Researcher: A phenylalanine lies on a strand of large ribosomal subunit protein uL14, in a hydrophobic patch bordered by lysines. The target sequence is: MSKRGRTGQQGTKFAMTLALPVGAVVQCADNSGAKTMFVISCRGRKGRLNRLPAASVSDLTVVTIKKGKPALRKKVMCGVIIRQKRLWRRKDGVVIGFEDNAGVVINDKGEMKGSAITGPVAKECAELWPKIASVAPAVF

Our 69-residue minibinder starts as: SAVYDFVRVILRSFENGGRNYDALIRVLREFRDDYDEDFRKLVDEVLRYADISRREVIRRLRRYLRELQ

Computed backbone of the complex, before any changes:
Amino acid sequence: MSKRGRTGQQGTKFAMTLALPVGAVVQCADNSGAKTMFVISCRGRKGRLNRLPAASVSDLTVVTIKKGKPALRKKVMCGVIIRQKRLWRRKDGVVIGFEDNAGVVINDKGEMKGSAITGPVAKECAELWPKIASVAPAVF
Amino acid sequence: SAVYDFVRVILRSFENGGRNYDALIRVLREFRDDYDEDFRKLVDEVLRYADISRREVIRRLRRYLRELQ
């Protein structure tokens, strides 16, 4: 089977990949007008009210907009993490990470508020969010 | 309202075990000046009790939301 950290070996791995803890600052990669957002809640990919302490790529989050257009500033919105700096391991064993922490703003139906994304989108995010995938300039 | 939603998300986190307590206290401090004076006063009171009584912090957040409706 694999290494011990996955099944019998321990914990010297990315099993605790805390990519974006609550309180983290995330750059907005879409053109909605938001620029900087704080993560204030993490809800897991299935939309449940999950009290996770951190989010990772593809996760639905609740964010509050700190910098951006006046109409968006200080508002609470939903966001999806599309890139993270913290490394994580994919099921095929590849370890990957991006150069920044970024997300996009969405509504409760999974539709983006913006119409374009700057920079790549993690494959896990594109697989789970078709509307994000359709506007992604690259998927890794 | 935006501030109502913001405080409500934070209160719910504190009520559900509060594992993000310190982080969300810091977020409240970051937005202290981003809303109105009533919110600023709330943040100042929350910060006063943050390391003393989590229970008092929760009570003040609840009261604030009640007064907003």

Modeller: All structures and binding effects here come from computation, not measurement. Binder F31 rests against that phenylalanine, target F38, while binder F6 covers target I40, T64 and V76.

Researcher: Call the best design so far the reference. How does the binder substitution Y35Q compare?

Modeller: It greatly underperforms in silico. The loop tyrosine lies against target K74 and hydrogen-bonds to its backbone. The mutant has no reliable pose, so glutamine probably cannot replace that support.

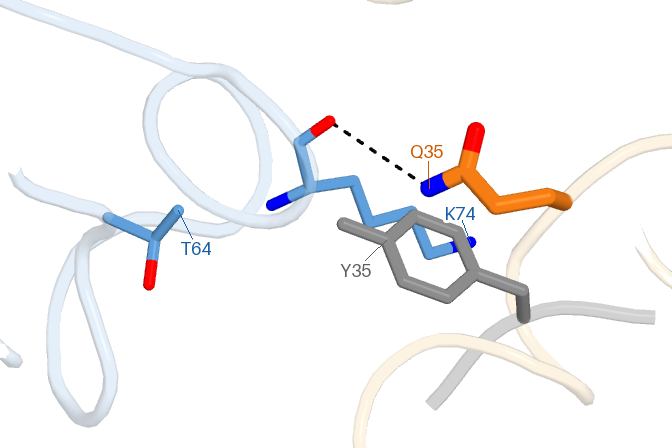
Y35Q beside target T64 and K74, with the old side chain gray, the new orange and target residues blue. In every panel, a dashed line is a polar contact in that particular model; the description keeps to bonds found in a majority of the models.

Researcher: What about A2K with V27W?

Modeller: The pair underperforms badly. Binder A2 contacts target K75, and V27 grazes target G23, F38 and I40. Charge repulsion or crowding is plausible, but the mutant cannot be placed confidently.

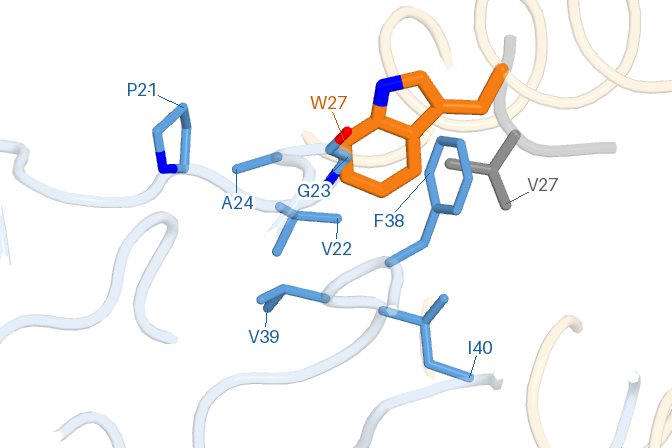
V27W laid onto the earlier pose, near target G23, F38 and I40.

Researcher: And A2P with N16A?

Modeller: It underperforms by a wide margin, with no dependable pose. These helix 1 positions originally touch target K75 and, faintly, R51. Their effects cannot be separated.

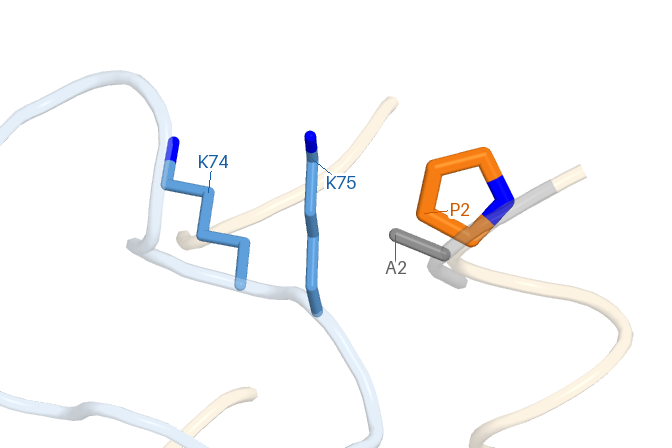
A2P beside target K74 and K75.

Researcher: How does F6L with D34E fare?

Modeller: This mutant also greatly underperforms, and its placement is uncertain. Binder F6 covers the hydrophobic patch, while loop residue D34 salt-bridges target K66 and contacts K74. Either change in shape could spoil the fit.

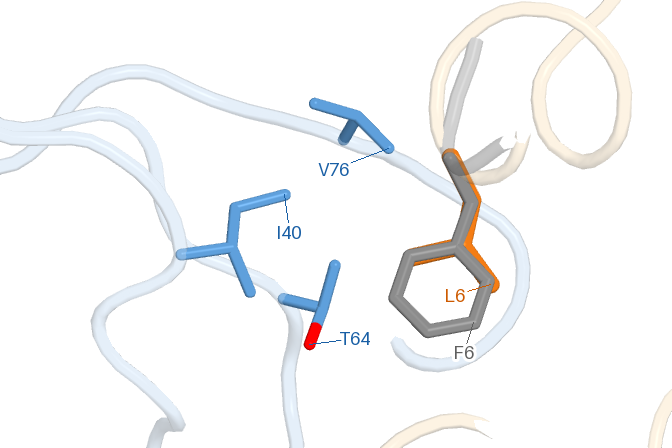
F6L beside target I40, T64 and V76.

Researcher: What does N16D do alone?

Modeller: It underperforms heavily in silico. The faint contact with target R51 disappears, and binder E30 and F31 lose contacts with target K66. Others form, suggesting a shifted interface, though the cause is unclear.

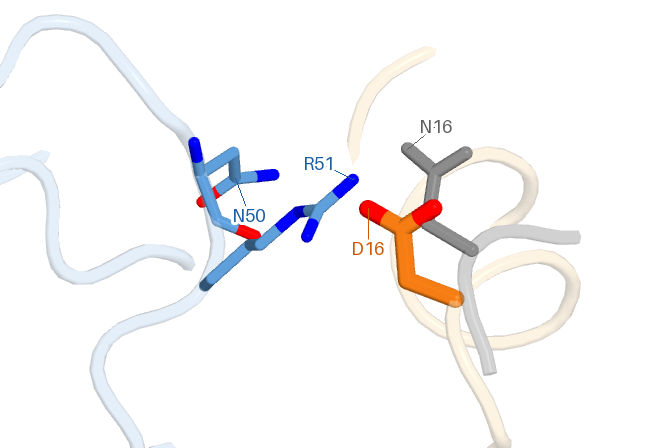
N16D near target N50 and R51.

Researcher: And R12E, in helix 1?

Modeller: It outperforms the start in silico and becomes the reference. Neither side chain steadily touches the target, but binder E30 gains a salt bridge to target K66. Less positive charge may suit this basic surface.

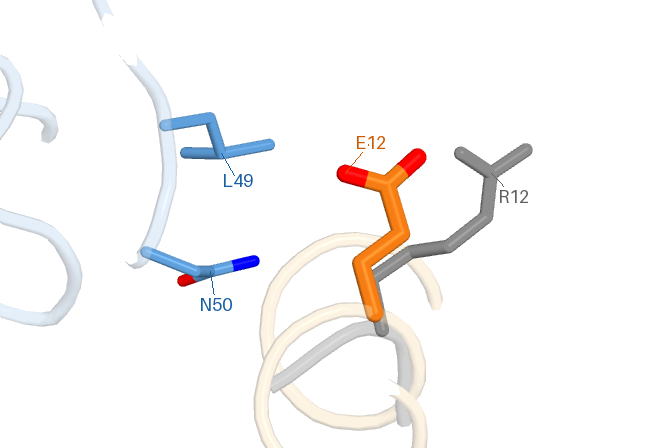
R12E near target L49 and N50.

Researcher: What happens with D34A and Y35F?

Modeller: The mutant underperforms severely and has no trustworthy pose. The loop loses both the carboxylate that pairs with target K66 and the hydroxyl that likely bonds to target K74's backbone. Either could matter.

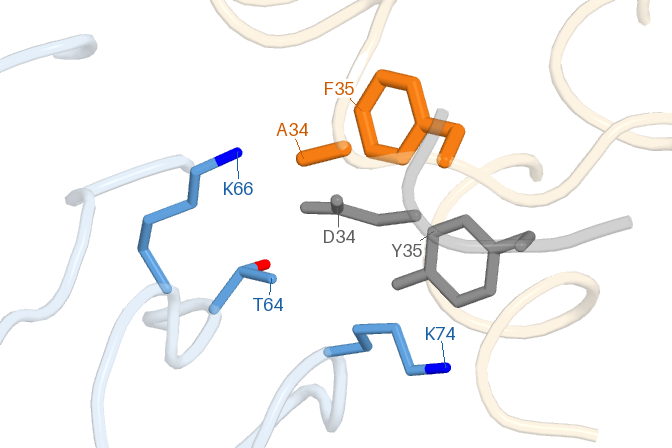
D34A and Y35F laid onto the earlier pose, near target T64, K66 and K74.

Researcher: How about F6L with N20A?

Modeller: It greatly underperforms. Of phenylalanine's three target partners, leucine keeps only V76, perhaps because it covers less surface. Loop residue A20 still touches target V22, but binder E30 loses its salt bridge and backbone hydrogen bond to target K66.

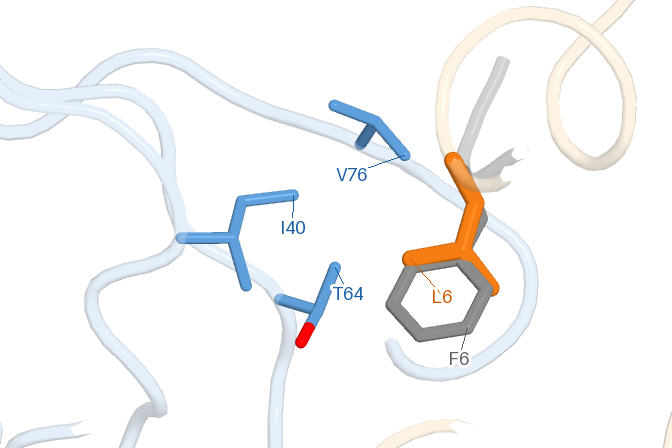
F6L with target I40, T64 and V76.

Researcher: And F6L with R48K?

Modeller: Again, it underperforms by far. Leucine only brushes target I40 and V76. Binder position 48, in helix 3, has no steady target contact either way, so losing the ring is the likelier cause.

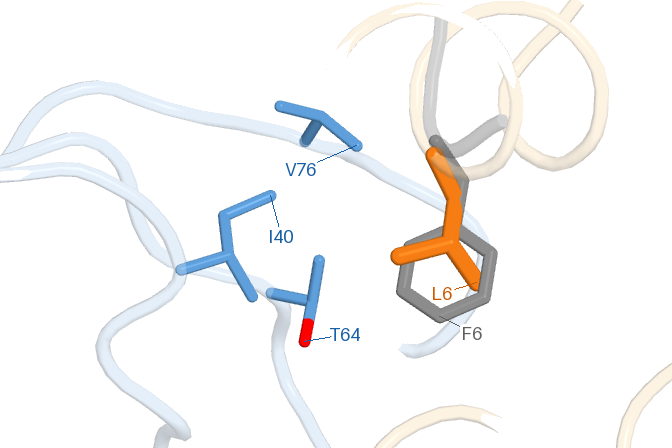
F6L near target I40, T64 and V76.

Researcher: What do A2D and S13E give?

Modeller: Together they outperform the reference in silico, and both are kept. D2 turns a marginal contact into a salt bridge with target K75. Where serine had no steady partner, E13 hydrogen-bonds to target S41 and joins binder E12 in pairing with target R51. Charge complementarity may help at either position.

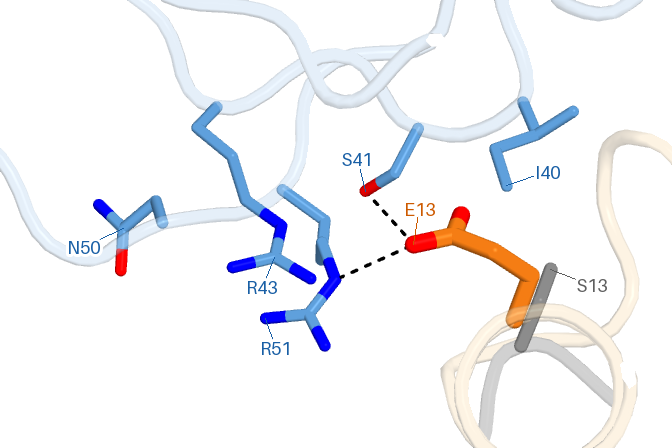
S13E among target I40, S41, R43, N50 and R51.

Researcher: What about N20T with L24Q?

Modeller: It ties in silico, so the reference stays. Both original residues touch target V22. Instead, T20 meets target P53, and Q24 hydrogen-bonds to target I40's backbone. Gains and losses seem to cancel.

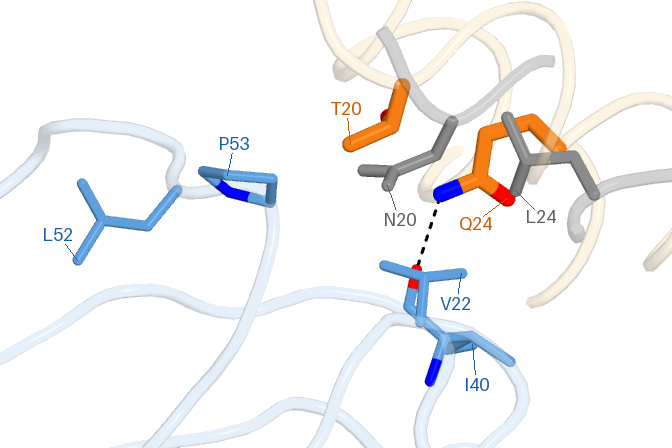
N20T and L24Q near target V22, I40, L52 and P53.

Researcher: And N16K with A23G?

Modeller: This mutant outperforms the reference and replaces it. K16 trades contact with target R51 for a place near the like-charged target R43, and both salt bridges to R51 vanish, which hardly explains a gain. However, glycine only skims target V22, where alanine packed, and binder N20 gains hydrogen bonds to the backbones of target V22 and P53. Glycine may let the loop settle closer, though neither substitution is isolated.

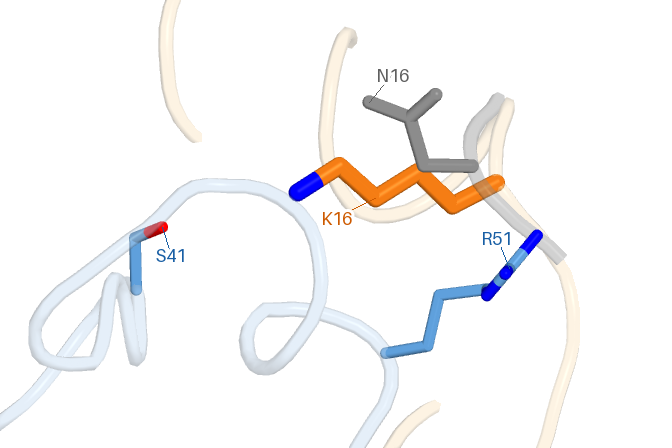
N16K near target S41 and R51.

Researcher: How do G23M and V27L fare in helix 2?

Modeller: They underperform sharply in silico. Methionine presses on target G23, and leucine reaches target F38 as well as I40, but binder N20 loses both hydrogen bonds. The added bulk may prop the loop away.

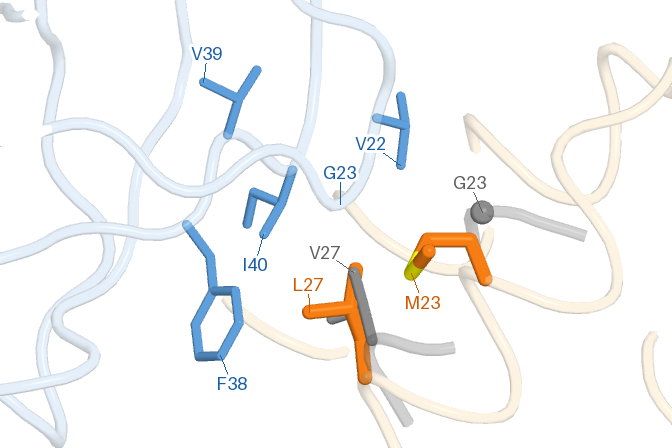
V27L and G23M near target V22, G23, F38 and I40.

Researcher: What about F6L with N20T?

Modeller: It underperforms. Leucine keeps phenylalanine's partners this time, although binder I10 loses target I40. Threonine touches target V22 without asparagine's hydrogen bonds, which may account for part of the drop.

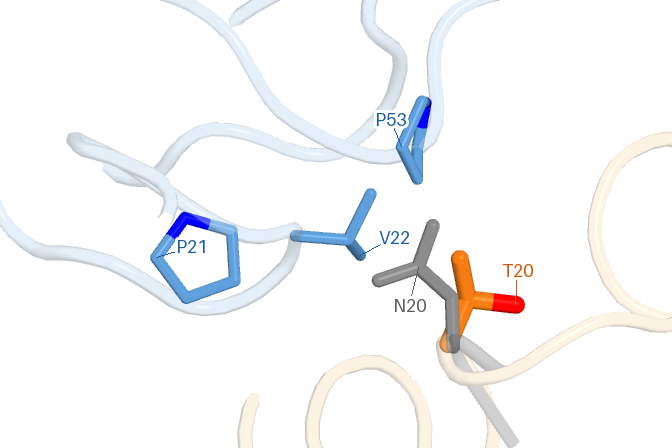
N20T beside target P21, V22 and P53.

Researcher: And D2L with E13N?

Modeller: The pair greatly underperforms, leaving the pose unresolved. It removes the acids that salt-bridge target K75 and hydrogen-bond to target S41, plausibly loosening helix 1 at two points.

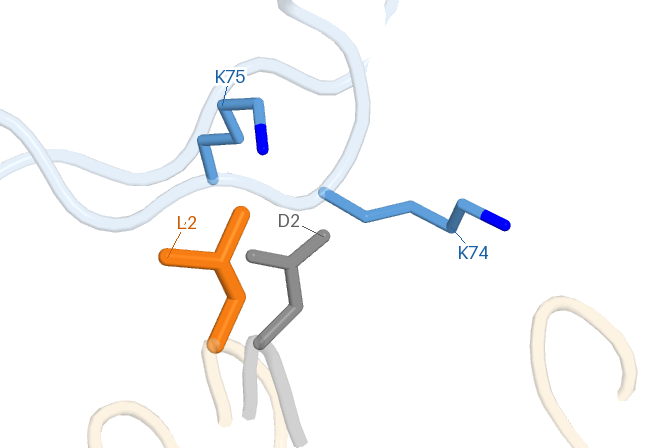
D2L laid onto the earlier pose, beside target K74 and K75.

Researcher: What comes of F6V with F31Y?

Modeller: In silico, it underperforms heavily. Valine retains only target V76. Tyrosine hydrogen-bonds to target T64 and the backbones of I65 and R73, but leaves target F38 and K66. The new polar contacts apparently cannot offset the lost packing.

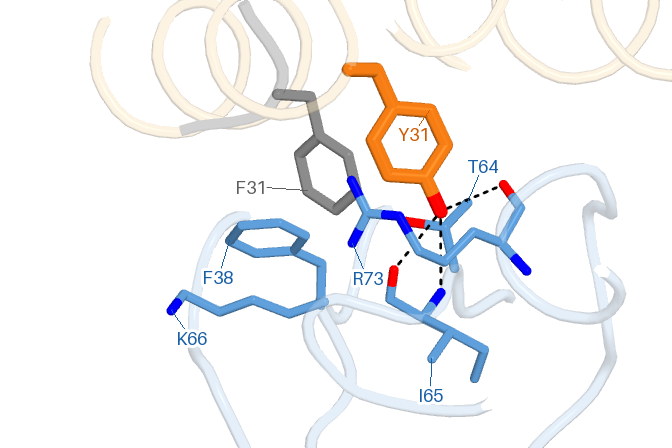
F31Y among target F38, T64, I65, K66 and R73.

Researcher: And D2L by itself?

Modeller: It underperforms. Leucine lies against target K75 but cannot form aspartate's salt bridge, suggesting that charge matters here. The larger drop alongside E13N implies that binder E13 contributes too.

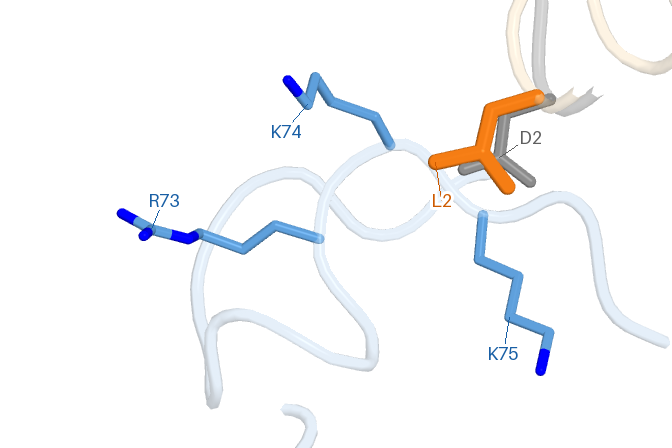
D2L near target R73, K74 and K75.

Researcher: How does Y35R do?

Modeller: Arginine underperforms tyrosine in silico. It preserves the packing and hydrogen bond with target K74, but binder D34 stops packing there. A positive charge beside that lysine may be unfavorable.

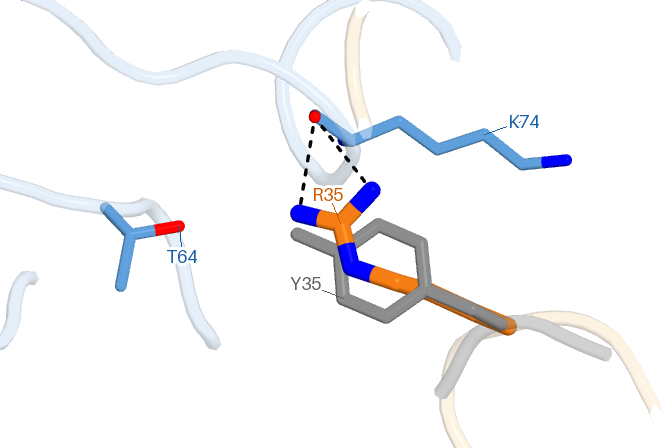
Y35R beside target T64 and K74.

Researcher: What about D2E with I52T?

Modeller: The mutant is about level with the reference, which stays. Glutamate keeps the salt bridge to target K75, so either acid seems acceptable. Binder position 52, in helix 3, makes no lasting target contact before or after.

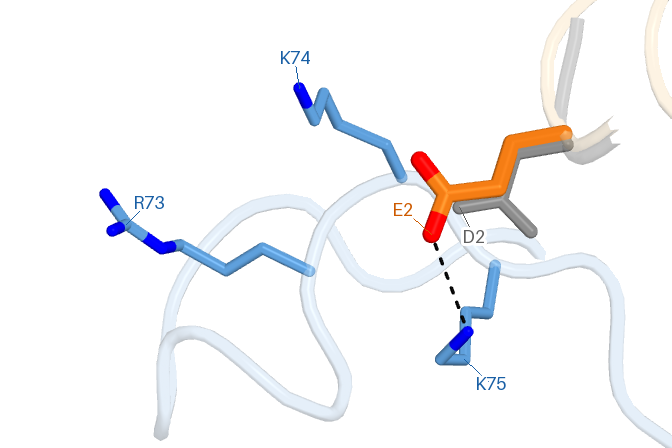
D2E near target R73, K74 and K75.

Researcher: Which design is best overall?

Modeller: The one carrying A2D, R12E, S13E, N16K and A23G, which far outperforms the start in silico and has a confidently predicted interface. Its sequence is: SDVYDFVRVILEEFEKGGRNYDGLIRVLREFRDDYDEDFRKLVDEVLRYADISRREVIRRLRRYLRELQ

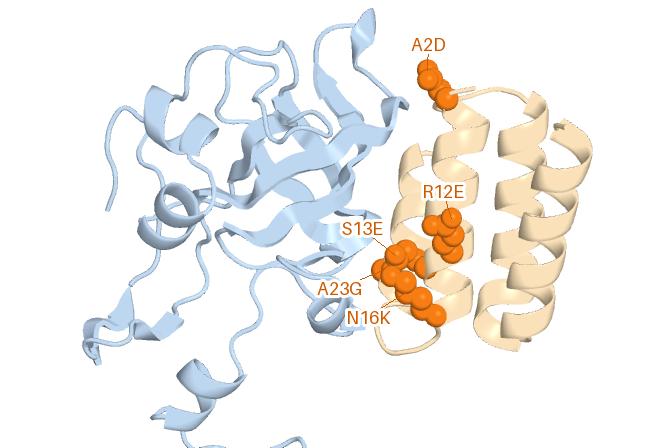
The final complex, with the target pale blue, the binder pale orange and side chains that differ from the start as orange spheres.

Researcher: So what does this target want from a binder?

Modeller: The predictions favor a hydrophobic center, with binder F6 and F31 covering target F38, I40, T64 and V76, and Y35 alongside target K74. Around it they favor acids: D or E at position 2 for target K75, E13 for target S41, E30 and D34 for target K66, and E12 even without a steady partner. They also favor binder N20 bonding to the backbones of target V22 and P53, with a small residue at binder position 23. K16 arrives together with that glycine, so its own value is uncertain.

The predictions argue against shrinking binder F6, replacing Y35 with glutamine or arginine, removing the acid at position 2, placing aspartate at 16, or enlarging 23 and 27 together. Extra contacts alone do not ensure better predicted binding, especially when they displace existing ones.